The target was the putative pterin-4-alpha-carbinolamine dehydratase from Corynebacterium tapiri.

Target sequence: MPPRLRGMTAEDLGAFEEVDGLLVADFETTDFNQGVKFVVAIGEAADKADHHPDVLLAYNSVTVTLKSHDVDAITSRDHRMARTITELHSAL

Starting minibinder: SNKKEEAKEILKLLSSSDLSKFSLKEIEMLFSQVAQAFEKAIEEGLSKKDADIFINTVEEKYKEISKKLSEKQKKIFKVLIEDLKKIRN

Co-folded model of the target and the binder:
């Protein structure tokens, strides 16, 4: 049976959704310091992957936005980073 | 191994598809699933030789169809190939 292209699932995107050509997630945090630790972990992962999100640190949340600006599209790099960041949050 | 078989299946889909007829969204979805399946197969213990075969198959598909792709589609395909090489390392 030939495979068919399936739709994207939570397993593919983690906590992220596609909104207007961007991958976006809003992660809850318990306090500001947990958000700081999360942002540090994101920074380490981004530098290792050489692929960097936009990150907004707020009092009880961290908002992360991903897109491959060099090609003006969402690419496999964005999806992999989305899963990595989701796992980093779950490990806090 | 379930993840290695899933990787073979998505690679077969990539190989058999006329990507010039895919929408941008379909390209994004397919390439994400190719990279994810490869990553999971590596985690399951895909050999280095088989990982290189996987990447070579993707590269051969690019060579086959590149003249039919838009400049944007070419760039996205090259990003996939680079990403697969990073996953292997």
């Amino acid at each position: 049976m030939p495979p068919r292209l399936r739709g994207m699932t939570a397993e593919d995107l983690g906590a992220f959704e596609e909104v207007d050509g961007l991958l976006v997630a809003d992660f809850e945090t318990t306090d500001f310091n947990q958000g700081v630790k999360f942002v540090v972990a994101i920074g380490e992962a981004a530098d290792k992957a050489d692929h960097h999100p936009d990150v907004l640190l707020a009092y009880n949340s961290v908002t992360v936005t991903l897109k491959s600006h060099d090609v003006d599209a969402i690419t496999s790099r964005d999806h992999r980073m989305a899963r990595t960041i989701t796992e980093l949050h779950s490990a806090l | 191994s379930n993840k290695k078989e899933e990787a073979k299946e998505i690679l077969k889909l990539l190989s058999s598809s006329d990507l010039s007829k895919f929408s941008l969204k379909e390209i994004e979805m397919l390439f994400s699933q190719v990279a994810q399946a490869f990553e999971k197969a590596i985690e399951e213990g895909l050999s280095k030789k088989d990982a290189d075969i996987f990447i070579n198959t993707v590269e051969e598909k690019y060579k086959e169809i590149s003249k039919k792709l838009s400049e944007k589609q070419k760039k996205i395909f090259k990003v996939l190939i680079e990403d697969l090489k990073k996953i292997r390392n």

All structures and binding changes described here came from a computational model, and none was measured in an experiment.

The first candidate, Leu30→Val + Lys72→Leu + Ile87→Gly, was predicted to be strongly deleterious. In the starting binder, Leu30 rested on the target's Leu5 and Ile87 on its Arg80, while Lys72 made a salt bridge to target Asp72 and a hydrogen bond to its backbone. The swaps shortened the hydrophobic side chains and removed the charge. No reliable complex emerged, so the damage could not be traced to any one swap, and the starting sequence remained the working design.

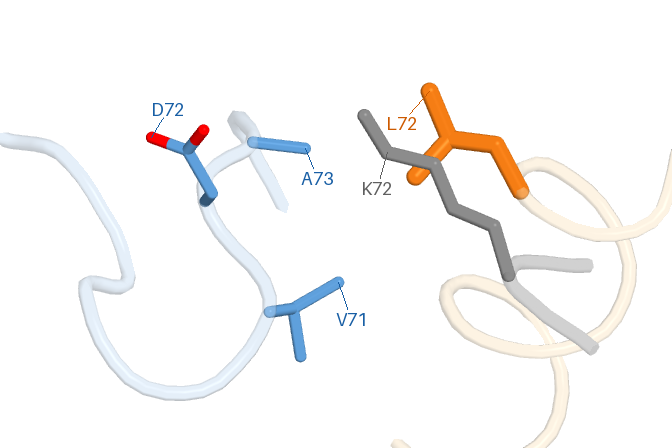
Lys72→Leu, with the old side chain in gray, the new one in orange and target residues Val71, Asp72 and Ala73 in blue. The close-ups each come from a single predicted structure, whose polar contacts are dashed; only those that persist from model to model count as bonds in the text.

Glu43→Lys, in the binder's second helix, was predicted to be beneficial. Neither the glutamate nor the lysine kept up any contact with the target, so the contacts did not explain why reversing this charge helped. Lys43 became part of the working design.

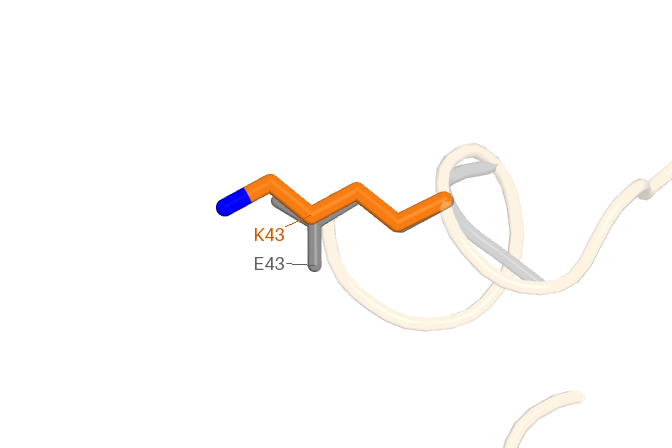
Glu43→Lys, with no target residue near enough to be drawn.

For Ile10→Val + Ser32→Gly + Gln33→Gly, the predicted effect was beneficial, and all three swaps were carried forward. In the second helix, Ser32 had hydrogen-bonded to target His79 and Gln33 to the backbone of target Arg6, whereas the glycines only grazed the target. In exchange, the binder's first helix met target Met8 through Val10 and Leu13, and its loop residues Lys21 and Phe22 engaged target Arg4. Trimming side chains may have let the target's N-terminal stretch settle differently, though no swap was tested alone.

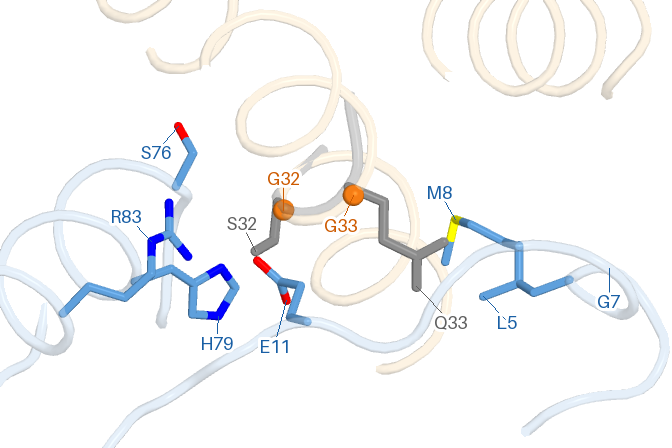
Ser32→Gly + Gln33→Gly among target residues including Met8, Glu11, Ser76 and His79.

Met29→Asn was predicted to be strongly deleterious. From the second helix, the methionine had nestled against the target's Met1, Pro2 and Leu5, while the asparagine merely brushed its Thr9 and Glu11. The binder's Lys21, Phe22 and Glu26 also lost their hold on target Arg4, although some contacts formed elsewhere. A short, polar amide was probably a poor partner for this greasy patch.

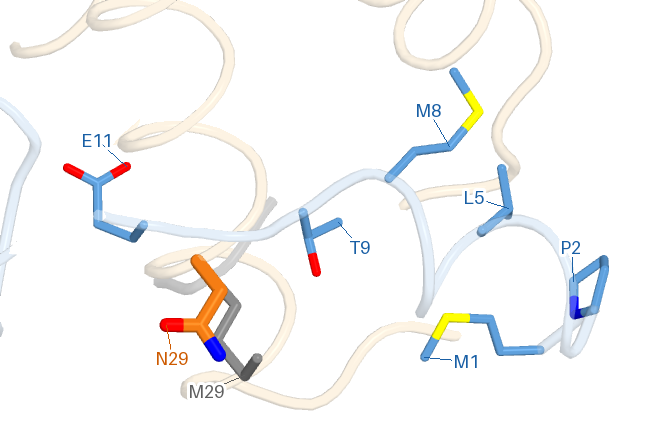
Met29→Asn with the target's Met1, Pro2, Leu5, Met8, Thr9 and Glu11.

In the fourth helix, Ile76→Gln drew a deleterious prediction. The isoleucine had packed against target Val71 and Ala73, but the glutamine only skimmed those residues and neighbouring Ile74. This nonpolar stretch of target loop seemed to suit a branched hydrocarbon better than an amide, which needs hydrogen-bond partners to make up for leaving water.

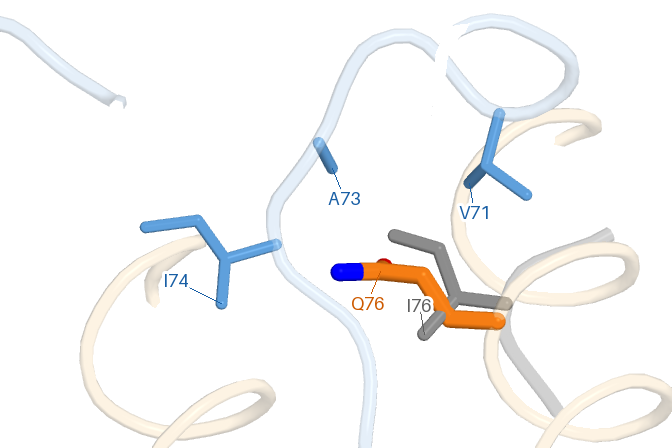
Ile76→Gln beside target Val71, Ala73 and Ile74.

The next candidate, Gln36→Val, was predicted to be neutral. This second-helix glutamine had lain against target Glu11 and hydrogen-bonded to target Arg83 and the Asp12 backbone. Valine leaned on the target's His79 and Arg80 instead, and binder Glu39 lost its salt bridge to target Arg83. New packing may have offset the missing polar bonds. The working design kept Gln36.

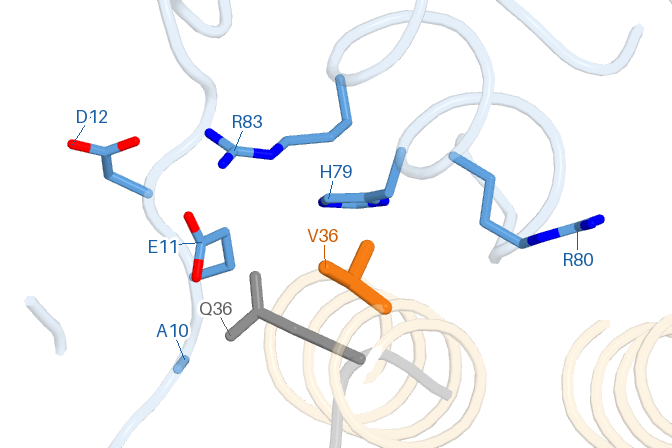
Gln36→Val with target residues including Glu11, Asp12, His79, Arg80 and Arg83.

Together, Glu6→Gln + Lys21→Arg + Ala35→Glu were predicted to be deleterious. Binder position 6 stayed in marginal contact with target Thr9, and position 21 kept its backbone hydrogen bond to target Arg4. Where Ala35 had hardly reached target Ser76, the glutamate packed against it and formed salt bridges with target Arg80 and Arg83. However, binder Asp83 lost its packing on target Arg77 and Arg80. The added acid may have competed with an existing one, though the other swaps could also have contributed.

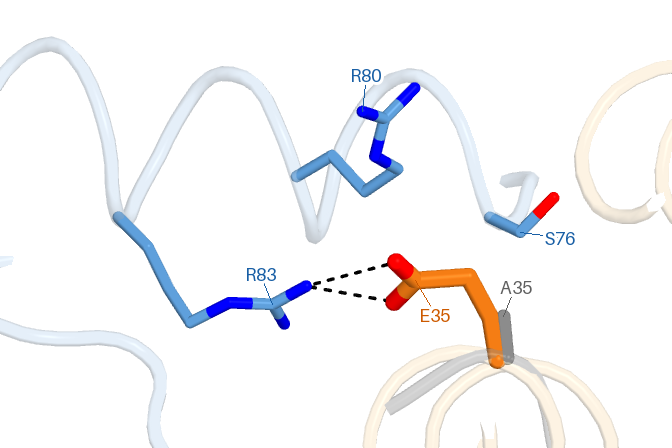
Ala35→Glu facing the target's Ser76, Arg80 and Arg83.

Val10→Ile + Gly32→Ser + Val79→Ala came out as strongly deleterious in the prediction. The first two swaps restored starting residues: Ile10 still touched target Met8, and Ser32 regained its hydrogen bond to target His79. In the fourth helix, Val79 had spanned target Thr75 and Arg77, but alanine reached only the threonine. The binder's Leu13, Lys21 and Met29 also lost contacts near the target's N-terminus. Whichever swap was responsible, the recovered hydrogen bond did not compensate.

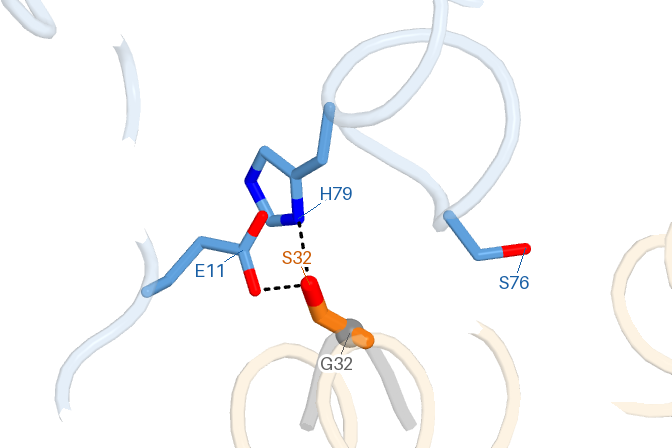
Gly32→Ser near target Glu11, Ser76 and His79.

The prediction for Glu28→Gln, in the second helix, was neutral. The glutamate had packed on target Ile74 while sitting close to another negative charge, target Glu18. Glutamine removed that pairing and hydrogen-bonded to the Ile74 backbone, but some packing slipped elsewhere, including binder Met29 on target Met1 and binder Ile76 on target Ala73. Gains and losses apparently cancelled, and Glu28 stayed.

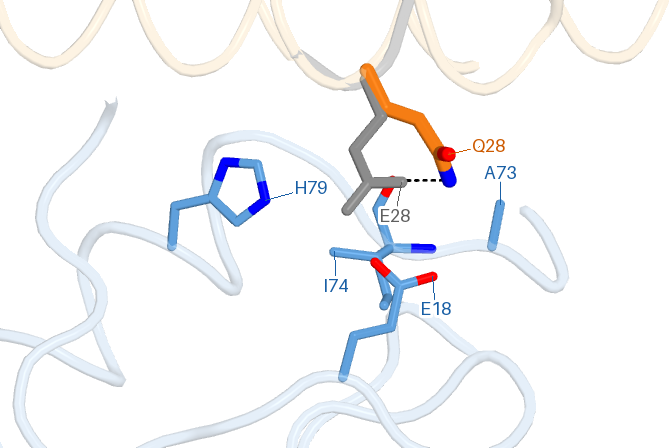
Glu28→Gln alongside target Glu18, Ala73, Ile74 and His79.

A candidate confined to the fourth helix, Lys72→Met + Leu80→Val + Glu82→Asp, was predicted to be deleterious. Methionine lay against target Val71, giving up the lysine's salt bridge and hydrogen bond to target Asp72. Before and after, binder position 80 scarcely met target Ser76 and position 82 had no lasting contact. Loss of the charge pair was therefore the likeliest cause, although it was not isolated.

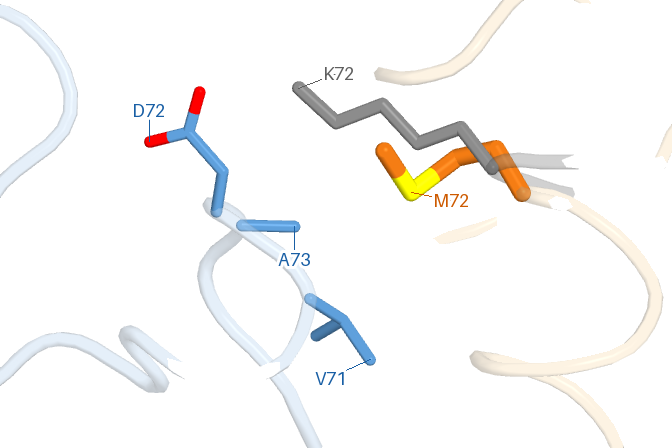
Lys72→Met next to the target's Val71, Asp72 and Ala73.

Met29→Leu was predicted to be neutral and was not adopted. Leucine no longer reached target Met1 but still covered Pro2 and Leu5, while binder Glu28 picked up a hydrogen bond to target His79. Set beside the similarly sized asparagine, this suggested that position 29 needed hydrophobic character more than methionine in particular.

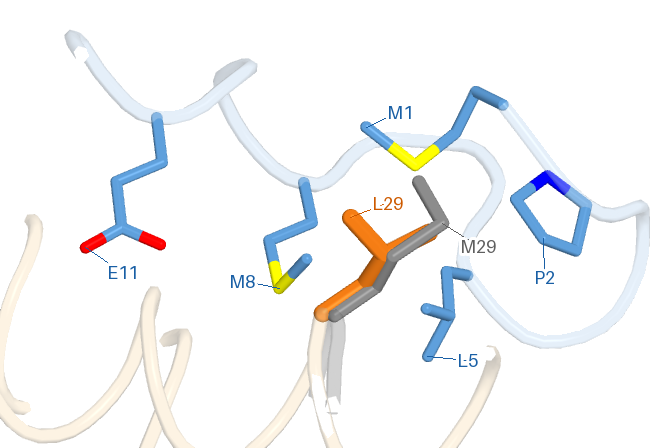
Met29→Leu with target Met1, Pro2, Leu5, Met8 and Glu11.

With Lys21→Glu + Gly33→Ala + Gln36→Val, the predicted effect was neutral. Glu21 lost the backbone hydrogen bond to target Arg4, and Ala33, like the glycine, made only glancing contact. Val36 again traded hydrogen bonds for packing, here on target His79, Arg80 and Arg83. This agreed with the earlier tolerance of valine there, and the working design went unchanged.

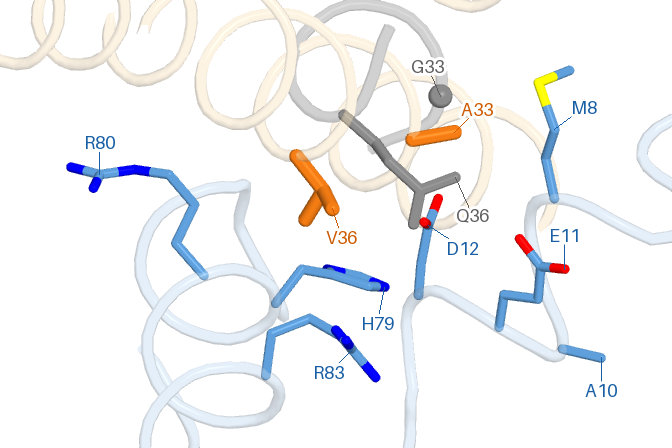
Gln36→Val + Gly33→Ala amid target residues including Glu11, Asp12, His79, Arg80 and Arg83.

Asp83→Gly, in the binder's fourth helix, was predicted to be strongly deleterious. The aspartate had hydrogen-bonded to the target's Ser76, packed against its Arg77 and formed a salt bridge with its Arg80. Glycine had no side chain to do any of this and may also have loosened the helix. The candidate could not be placed on the target with confidence.

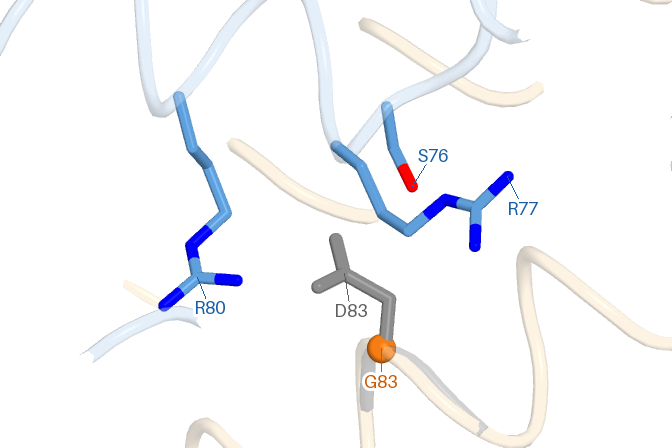
Asp83→Gly laid onto the working design's pose, with target Ser76, Arg77 and Arg80.

At the same position, Asp83→Pro received a strongly deleterious prediction, again without a dependable bound structure. Proline removed the carboxylate that faced target Ser76 and Arg80, and its ring tends to disrupt helices. Both results pointed to an important aspartate, but since glycine and proline are both poor helix formers, lost contacts could not be separated from backbone effects.

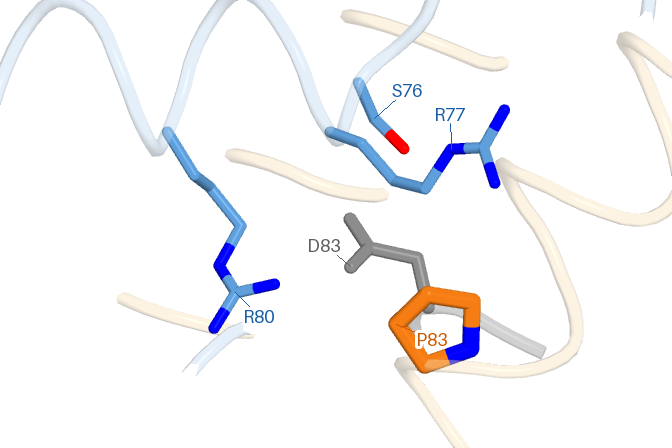
Asp83→Pro superimposed on the working design's pose, beside target Ser76, Arg77 and Arg80.

The loop swap Lys21→His was predicted to be neutral. Histidine preserved the hydrogen bond to target Arg4, as arginine had earlier. That bond came from the binder's backbone, which probably explained the tolerance, although it had vanished in the candidate containing Glu21. The working design retained lysine.

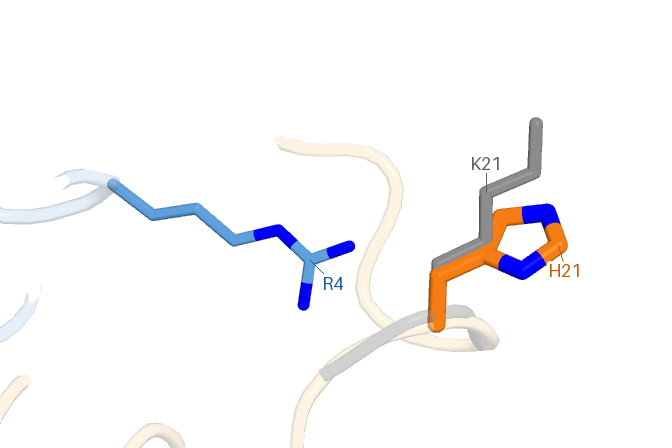
Lys21→His next to target Arg4.

Phe22→Leu + Glu39→Arg + Glu82→Ile was predicted to be strongly deleterious. In the working design, Phe22 lay on target Arg4, Glu39 formed salt bridges with target Arg80 and Arg83, and Glu82 had no steady partner. Pointing an arginine at other arginines plausibly turned attraction into repulsion, but with simultaneous swaps and no trustworthy complex, that remained an inference.

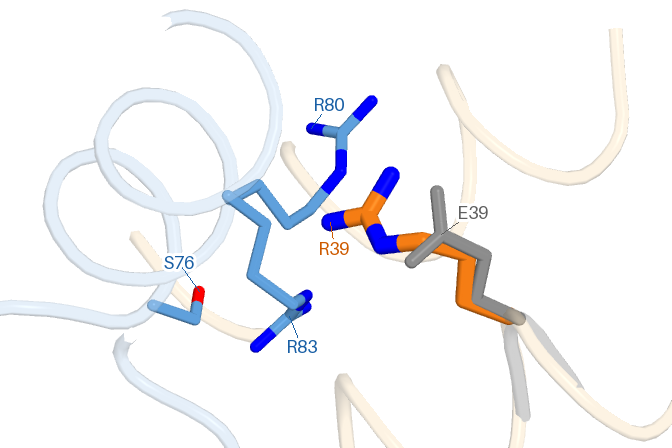
Glu39→Arg overlaid on the working design's pose, with target Ser76, Arg80 and Arg83.

For Phe22→Tyr + Glu28→Ala + Ile87→Leu, the prediction was strongly deleterious. The ring at binder position 22 moved from target Arg4 to Pro2, while Ala28 still touched target Ile74 and Leu87 still touched target Arg80. Elsewhere, binder Lys25 lost its salt bridge to target Glu18, Lys21 its bond to target Arg4, and Leu13 its packing on target Met8. These indirect losses may have mattered, but could not be assigned to one swap.

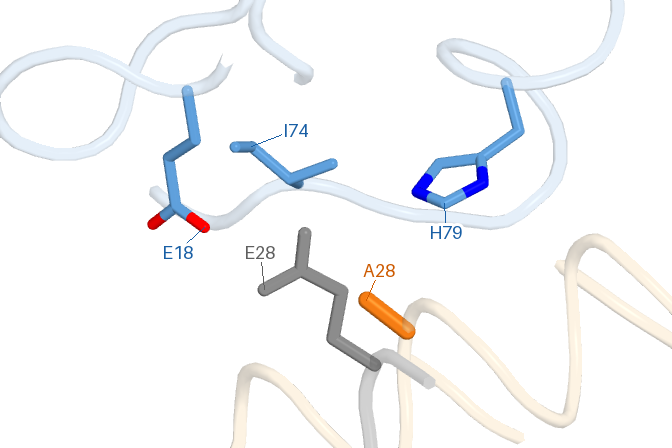
Glu28→Ala with the target's Glu18, Ile74 and His79.

The best design overall carried Ile10→Val + Ser32→Gly + Gln33→Gly + Glu43→Lys, a combination predicted to be strongly beneficial relative to the start.

Final sequence: SNKKEEAKEVLKLLSSSDLSKFSLKEIEMLFGGVAQAFEKAIKEGLSKKDADIFINTVEEKYKEISKKLSEKQKKIFKVLIEDLKKIRN

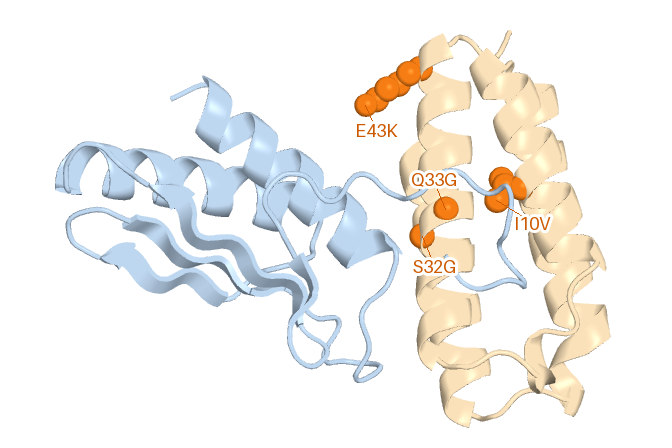
The whole final complex, with the target in pale blue, the binder in pale orange and the side chains that differ from the start as orange spheres.

The predictions favored a binder that matched this target's charges. That meant acidic Asp83 and Glu39 facing the target's arginine-rich helix, and basic Lys72 and Lys25 opposite target Asp72 and Glu18, respectively. Of these, only Asp83 was tested alone. They also favored hydrophobic side chains at binder position 29, where methionine or leucine covered target Pro2 and Leu5, and at position 76, against target Val71 and Ala73. The binder's Phe22, Leu30, Val79 and Ile87 added packing that seemed worth keeping, though each was changed only in combination.

Small residues appeared to suit binder positions 32 and 33, alongside Val10, and Lys43 was favored without a visible contact. Binder positions 21, 28 and 36 tolerated histidine, glutamine and valine, respectively. The predictions argued against polar amides at 29 or 76 and glycine or proline at 83, and more tentatively against an uncharged 72, a positive 39 or an extra acid at 35.